# Nanobody design against a nitrogen fixation protein

The target is a nitrogen fixation protein from Gammaproteobacteria.

Target sequence: MKIAIASQNKKSITDHAGRCRKFWLFDIENKAIVGQQLLELSKEQAFHGFSHDSAHPLDQVDMLIAGGMGKGFVNKMAKRNIQAVATTLQDPEQAARAIAAGVLPIKDASENCGCDCGGHHK

Starting nanobody, numbered sequentially along the chain: QVKLQESGGGLVQPGGSLRLSCASSVPISSFYLMGWYRQAPGKQRELVAGINSEGDTIYADSVKGRFTISRDDAKNTVFLQMNSLTTEDTAVYYCNAQVFPGPLSLLYWGQGTQVTVSS

Predicted starting complex, target first:
Amino acid sequence: MKIAIASQNKKSITDHAGRCRKFWLFDIENKAIVGQQLLELSKEQAFHGFSHDSAHPLDQVDMLIAGGMGKGFVNKMAKRNIQAVATTLQDPEQAARAIAAGVLPIKDASENCGCDCGGHHK
Amino acid sequence: QVKLQESGGGLVQPGGSLRLSCASSVPISSFYLMGWYRQAPGKQRELVAGINSEGDTIYADSVKGRFTISRDDAKNTVFLQMNSLTTEDTAVYYCNAQVFPGPLSLLYWGQGTQVTVSS
């Protein structure tokens, strides 16, 4: 399994993937990280405004992780066979290890806001 | 219509222990991850611990070695054993359940239970 984690500053997970140009790629086999590399997109390759009919460098991944996203982005990634997920984790390597172990804490992407704000915003 | 109900919070002295429980209105085997978050006054809510259906766990660094998450599928309940408590552990503790994977992940939250560590 190959995953991308949005990380514009290369240190923490980026809240919005659409304008992000830097992604940590992790290869996961048998619940372990077996590879890691940085993928840098050109400005024209950022998903914001990118044509959904064109091939994309991130089409190689099974899953894309960010700190937040809306339903529209989730649906755009699904059309590319990419599962887009938002997490509360801030560290890319910690998130990759959590995915590998099947324990990634996730955010609800349906509202991209506090509308599903039971206790988690306070 | 999933409901999560926390219990076991309260007032305890430093060095003491508490055990939190989270009872689910539906089988907990249906969730990808269940766990606990906490929020202290003036701070953002943070992950404390999580457990999946296979028993794999995740812990915040601040609680490793002191807190243990466990599950009892027959009782539809997740537990958090908290040992060696300090004043920094004072917070409202929220139970959380996640449905994943899917294009539209669903999250459920309990109402929270207060834990106060004070002499």
């Amino acid at each position: 399994m190959k995953i991308a984690i949005a990380s514009q500053n290369k240190k923490s997970i980026t809240d919005h993937a659409g304008r992000c140009r830097k992604f940590w790629l992790f290869d996961i086999e048998n619940k372990a990280i077996v590879g890691q590399q940085l993928l840098e997109l050109s400005k024209e390759q950022a998903f914001h405004g990118f044509s959904h009919d064109s091939a994309h460098p991130l089409d190689q991944v099974d899953m894309l992780i960010a700190g937040g996203m809306g339903k529209g982005f989730v649906n755009k990634m699904a059309k590319r066979n990419i599962q887009a997920v938002a997490t509360t984790l801030q560290d890319p390597e910690q998130a990759a290890r959590a995915i590998a172990a099947g324990v990634l804490p996730i955010k609800d992407a349906s509202e991209n806001c506090g509308c599903d704000c039971g206790g988690h915003h306070k | 219509q999933v409901k999560l109900q926390e219990s076991g919070g309260g007032l305890v002295q430093p060095g003491g222990s508490l055990r939190l429980s989270c009872a689910s209105s539906v089988p907990i085997s249906s969730f990808y991850l269940m766990g606990w978050y906490r929020q202290a006054p003036g701070k953002q809510r943070e992950l404390v611990a999580g457990i999946n259906s296979e028993g794999d766990t995740i812990y915040a660094d601040s609680v490793k070695g002191r807190f243990t998450i466990s599950r009892d599928d027959a009782k539809n309940t997740v537990f958090l054993q908290m040992n060696s408590l300090t004043t920094e552990d004072t917070a409202v503790y929220y139970c959380n359940a996640q449905v994943f994977p899917g294009p539209l992940s669903l999250l459920y939250w309990g109402q929270g239970t207060q834990v106060t560590v004070s002499s």

All structures and binding effects described here are computed, not measured.

## Trial 1: T57I/L107R

What happens when the starting nanobody takes T57I in CDR2 and L107R in CDR3?

Prediction: Computed binding goes down sharply. In the parent, T57 only grazes target V103, while L107 rests against target I106, K107 and D108. The variant cannot be placed reliably. Arginine might suit D108, but it also brings positive charge toward K107; neither swap can be blamed separately.

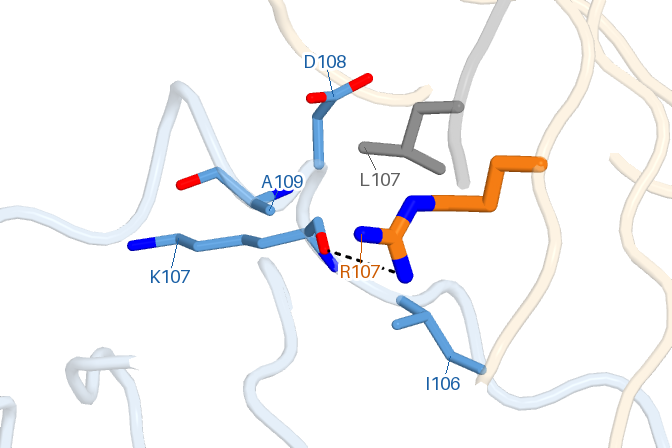
L107R near target I106, K107 and D108, with the old side chain gray, the new one orange and target residues blue. Dashes in these pictures mark polar contacts in a single prediction; the text goes by what most predictions agree on, which may be fewer bonds.

## Trial 2: N52Y

How does tyrosine fare at position 52 of CDR2?

Prediction: It underperforms badly in silico. The parent's N52 hydrogen-bonds to the backbone of target G102 and touches V103. With tyrosine, no dependable pose emerges. A large ring probably cannot fit where the short amide reaches the main chain.

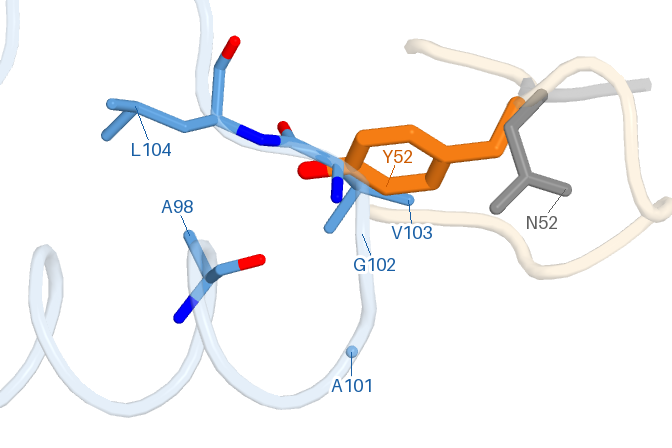
N52Y overlaid on the parent's pose, near target A101, G102 and V103.

## Trial 3: L33I/N52D

What follows from L33I in CDR1 together with N52D?

Prediction: The pair is predicted to weaken binding greatly. The parent's L33 covers target V103 and P105, and the variant's placement is uncertain. Aspartate keeps asparagine's size but cannot donate a hydrogen bond to a backbone carbonyl, while isoleucine branches closer to the main chain than leucine. Either difference could matter.

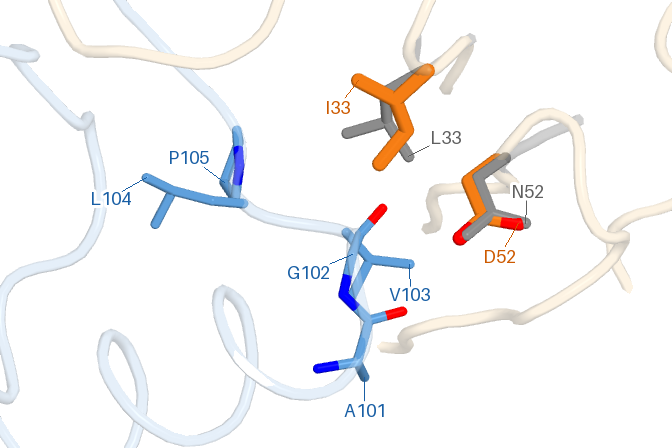
L33I/N52D overlaid on the parent's pose, near target G102, V103 and P105.

## Trial 4: L104Q

What does glutamine do at position 104 of CDR3?

Prediction: The variant comes out ahead and becomes the parent. L104 lies against target K71, whereas Q104 has no persistent partner, so the contacts do not explain the gain. A polar side chain may simply suit an exposed spot beside a lysine better.

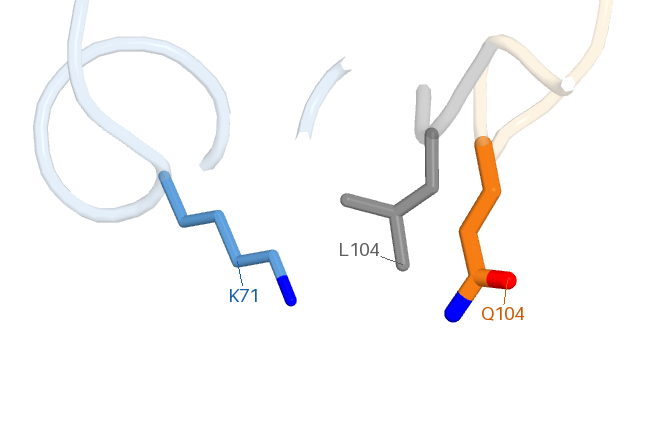
L104Q beside target K71.

## Trial 5: I58F/F100Y/L107T

How does the parent respond to I58F in CDR2 with F100Y and L107T in CDR3?

Prediction: The result is far inferior by the score. The parent's I58 touches target L89 and V103, F100 meets target M63 and Q83, and L107 lies along target I106 to D108. No trustworthy pose remains. Added bulk at 58, a hydroxyl at 100 and a shorter side chain at 107 could each disturb the fit.

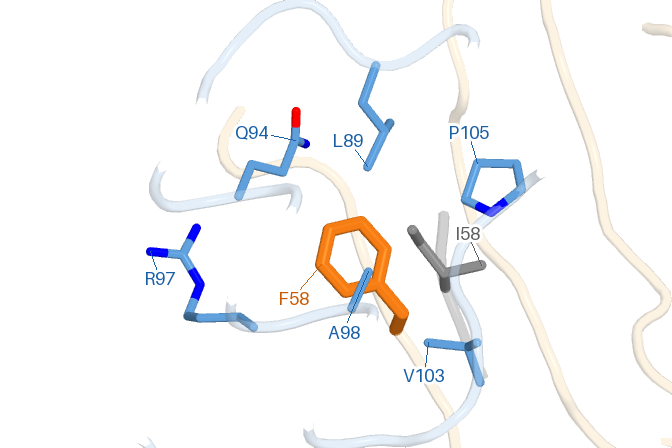
I58F near target L89, V103 and P105.

## Trial 6: D56S/I58L/L107D

What is the effect of D56S and I58L in CDR2, combined with L107D?

Prediction: Computed binding falls steeply. Serine gives up D56's salt bridge to target K31 and only brushes A101 and V103. The binder's new D107 sits close to target D108, a like charge. L58 keeps the old contacts and adds target P105, and binder Y32 gains target L104 and I106. The two charge changes are therefore the likelier causes.

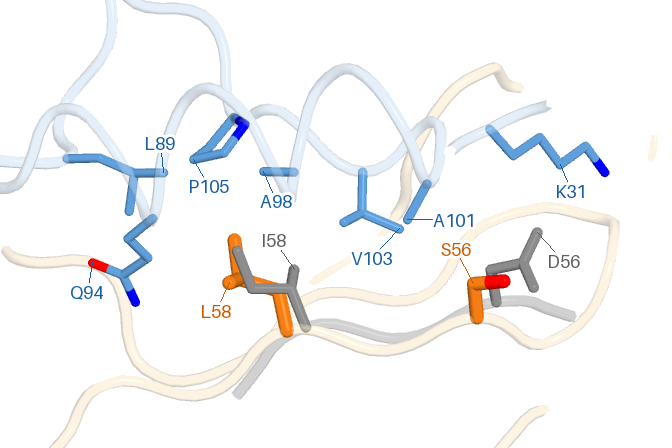
D56S/I58L near target K31, L89, V103 and P105.

## Trial 7: Q98E/P101R

What comes of Q98E and P101R, both in CDR3?

Prediction: Together they are predicted to strengthen binding, and both carry forward. E98 keeps Q98's contacts with target P105 and I106, including the hydrogen bond to the I106 backbone, but loses the one to target L104. P101 just reaches target Q83; R101 has no lasting contact.

Elsewhere, binder Y32 gains target L104 and I106, and binder P103 meets target A78. Removing a proline may let the loop settle differently, though neither swap is tested alone.

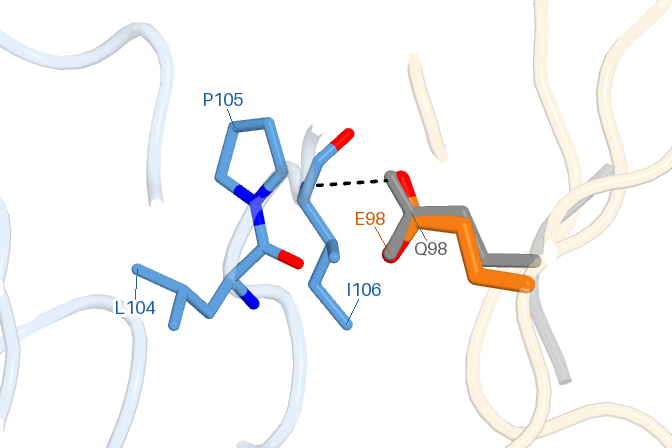
Q98E beside target L104, P105 and I106.

## Trial 8: I58E/E98F

How do I58E and E98F fare together?

Prediction: They come out far behind the parent, and the complex cannot be modelled with confidence. Glutamate puts a charge where I58 touches the nonpolar target V103 and P105. Phenylalanine cannot make E98's side-chain hydrogen bond to the target I106 backbone. Both changes are plausible liabilities.

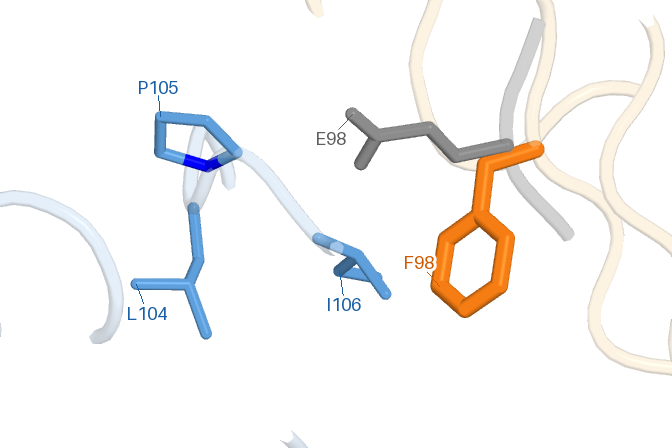
E98F overlaid on the parent's pose, near target L104, P105 and I106.

## Trial 9: L33A/D56V/E98R

What happens with one swap in each CDR: L33A, D56V and E98R?

Prediction: The variant underperforms by a wide margin in silico. Alanine removes most of the side chain touching target V103, and valine cannot form a salt bridge with target K31. Arginine reverses the charge and adds length beside target P105 and I106. With no reliable pose, their shares of the loss are unknown.

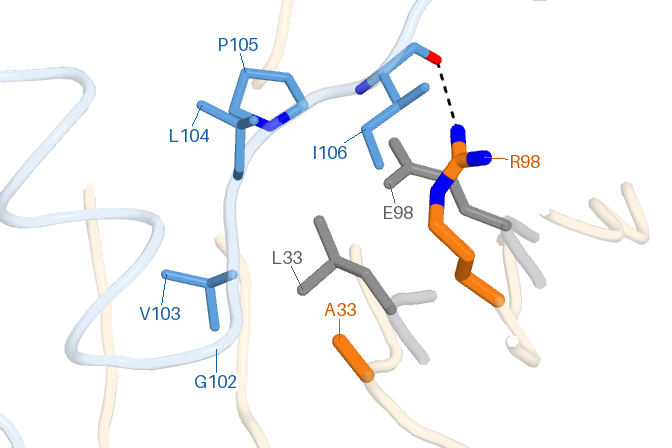
L33A/E98R near target V103, L104, P105 and I106.

## Trial 10: L33A/E98Y

What if L33A is paired with E98Y, leaving D56 in place?

Prediction: Computed binding again drops heavily, and the pose is unresolved. Keeping the acid that pairs with target K31 is thus not enough. Reduced cover over target V103, a ring crowding the target I106 backbone, or both could be responsible.

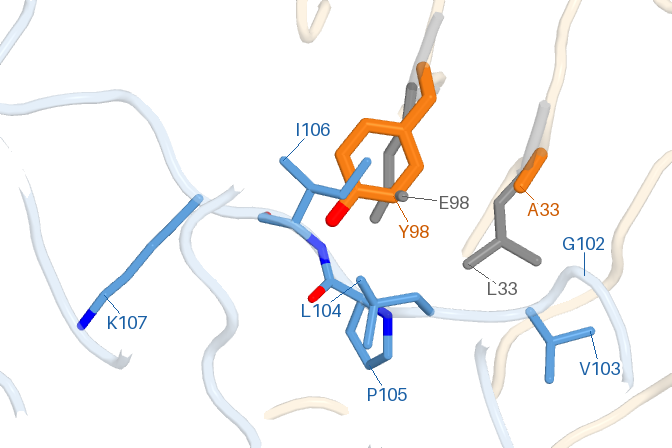
L33A/E98Y overlaid on the parent's pose, near target V103, P105 and I106.

## Trial 11: S105A

What does removing the hydroxyl from S105 in CDR3 do?

Prediction: Computed binding is essentially unchanged, and the parent stays. Serine skims target V85 and I106, while alanine settles against I106, and binder Q104 picks up target V74. The hydroxyl appears dispensable, but the added contacts bring no clear benefit.

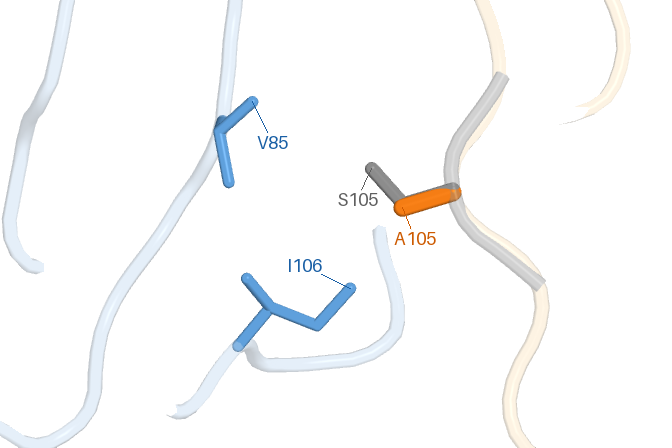
S105A beside target V85 and I106.

## Trial 12: V99A

How does trimming V99 in CDR3 to alanine affect the design?

Prediction: The variant is level with the parent by the score and is not kept. Neither side chain holds a contact with the target, which probably explains the tolerance.

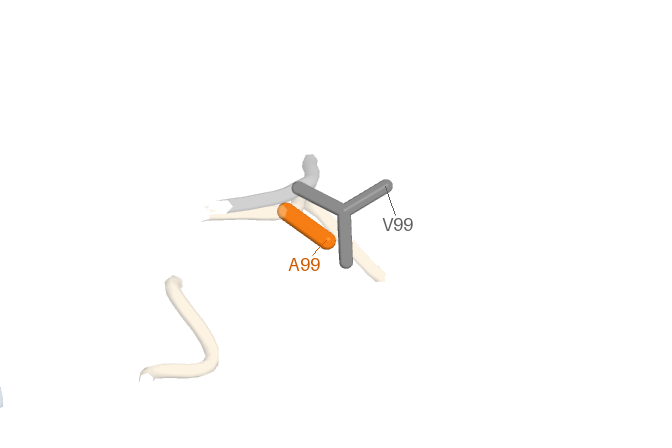
V99A, with no target residue close enough to draw.

## Trial 13: D56E/E98Q/S105A

What results from combining D56E, a return to glutamine at 98, and S105A?

Prediction: This variant outperforms the parent in silico and replaces it. The longer E56 preserves the salt bridge to target K31. Q98 keeps the backbone hydrogen bond and contact with target I106 but leaves P105, and A105 rests on I106.

Binder Q104 now touches target K71 and V74 and hydrogen-bonds to the K71 backbone, while binder Y32 loses its hold on target V103. Since S105A alone is neutral, the gain probably needs at least one of the other swaps.

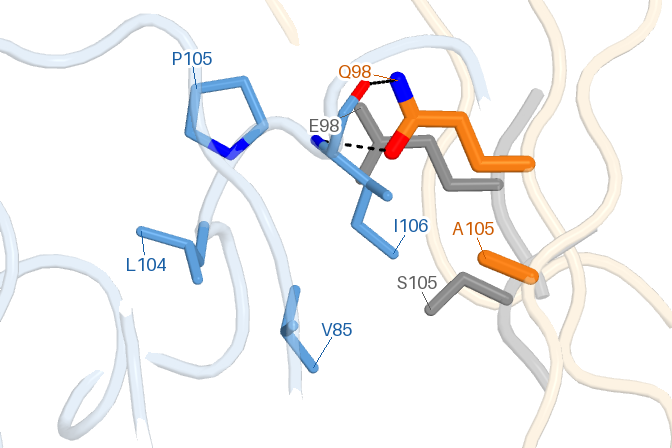
E98Q/S105A near target V85, P105 and I106.

## Trial 14: A105D

How does aspartate fare at position 105?

Prediction: A105D is predicted to weaken binding severely. D105 still touches target I106, but the neighbouring binder Q104 loses its contact with target K71 and its hydrogen bonds to K71 and N75. Serine and alanine both work here, so a larger, charged group against a hydrophobic residue probably unsettles the loop.

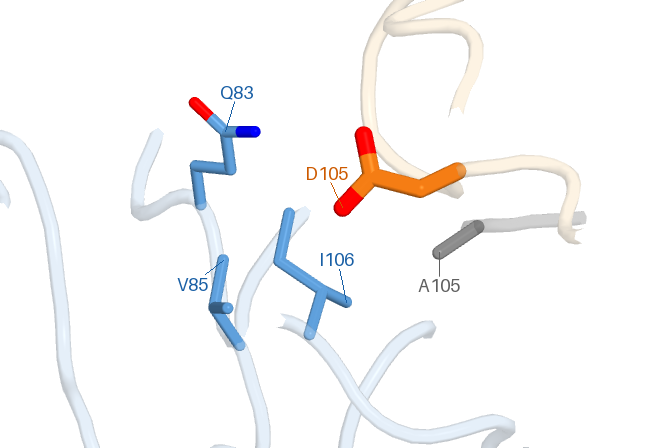
A105D near target Q83, V85 and I106.

## Trial 15: L33I/I58E/Q98E

What happens when L33I and I58E accompany Q98E?

Prediction: The combination is greatly inferior by the score and has no credible pose. In the parent, L33 and I58 both touch target V103, and Q98 hydrogen-bonds to the target I106 backbone. An earlier parent accommodates E98, so suspicion falls mainly on the altered shape and new charge around V103.

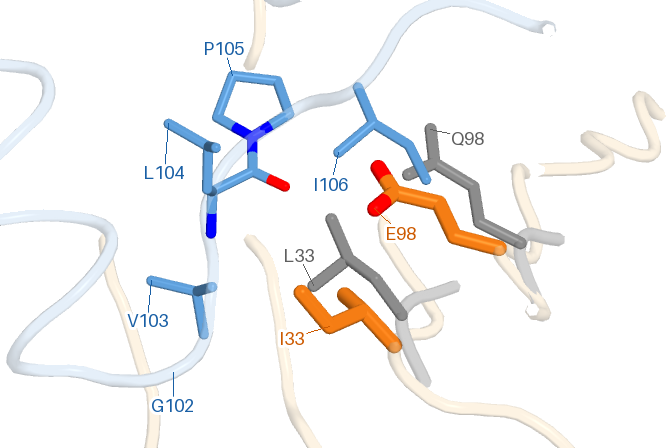
L33I/Q98E near target V103, P105 and I106.

## Trial 16: F100Y/A105Q/L107W

What do three larger CDR3 residues, F100Y, A105Q and L107W, do together?

Prediction: Computed binding goes down a long way. Y100 keeps its contacts with target Q83, V85 and I106 and adds a hydrogen bond to Q83. W107 adds contact with target A109 and a hydrogen bond to the I106 backbone. Unlike A105, Q105 only skims target I106, along with A84 and V85.

The pose shifts: binder L33 and I58 gain target P105 and L89, respectively, but binder P103 leaves target A78 and Q104 leaves K71. The added bulk may pull CDR3 off the target's helix, at a cost the new contacts do not repay.

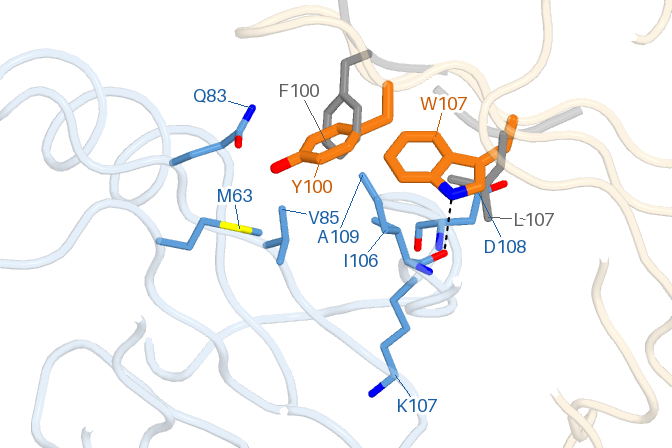
F100Y/L107W near target Q83, V85, I106, K107 and D108.

## The final design

The design from trial 13 is the best overall. It carries D56E/P101R/L104Q/S105A, has a confidently modelled interface, and is far superior to the start in predicted binding.

Final sequence: QVKLQESGGGLVQPGGSLRLSCASSVPISSFYLMGWYRQAPGKQRELVAGINSEGETIYADSVKGRFTISRDDAKNTVFLQMNSLTTEDTAVYYCNAQVFRGPQALLYWGQGTQVTVSS

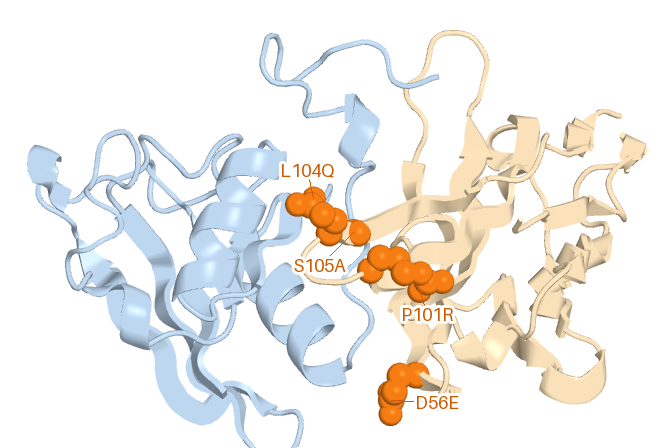
The final complex, with the target pale blue, the binder pale orange and side chains that differ from the start as orange spheres.

## What this target wants from a binder

The predictions favor a close fit along the target loop from G102 to D108. Binder Y32, N52 and Q98 hydrogen-bond to its backbone, while L33 and I58 cover V103. Keep a small amide at 52, glutamine or glutamate at 98, and aliphatic side chains at 33 and 58. F100 and L107 supply hydrophobic contact around target I106, with framework L47 touching P105 and W109 hydrogen-bonding to D108.

At the edges, the predictions favor acids at binder 54 and 56 facing target K31, glutamine at 104 toward target K71, V74 and N75, and a small uncharged residue at 105. Position 99 tolerates alanine, and 101 accepts arginine.

The clearest swaps to avoid are N52Y and A105D, each costly alone. Evidence from combined swaps also argues against changing L33 or L107, placing a charge at 58, removing the acid at 56, or putting a ring or arginine at 98. Extra contacts do not by themselves raise predicted binding, particularly when CDR3 loses its hold near target K71.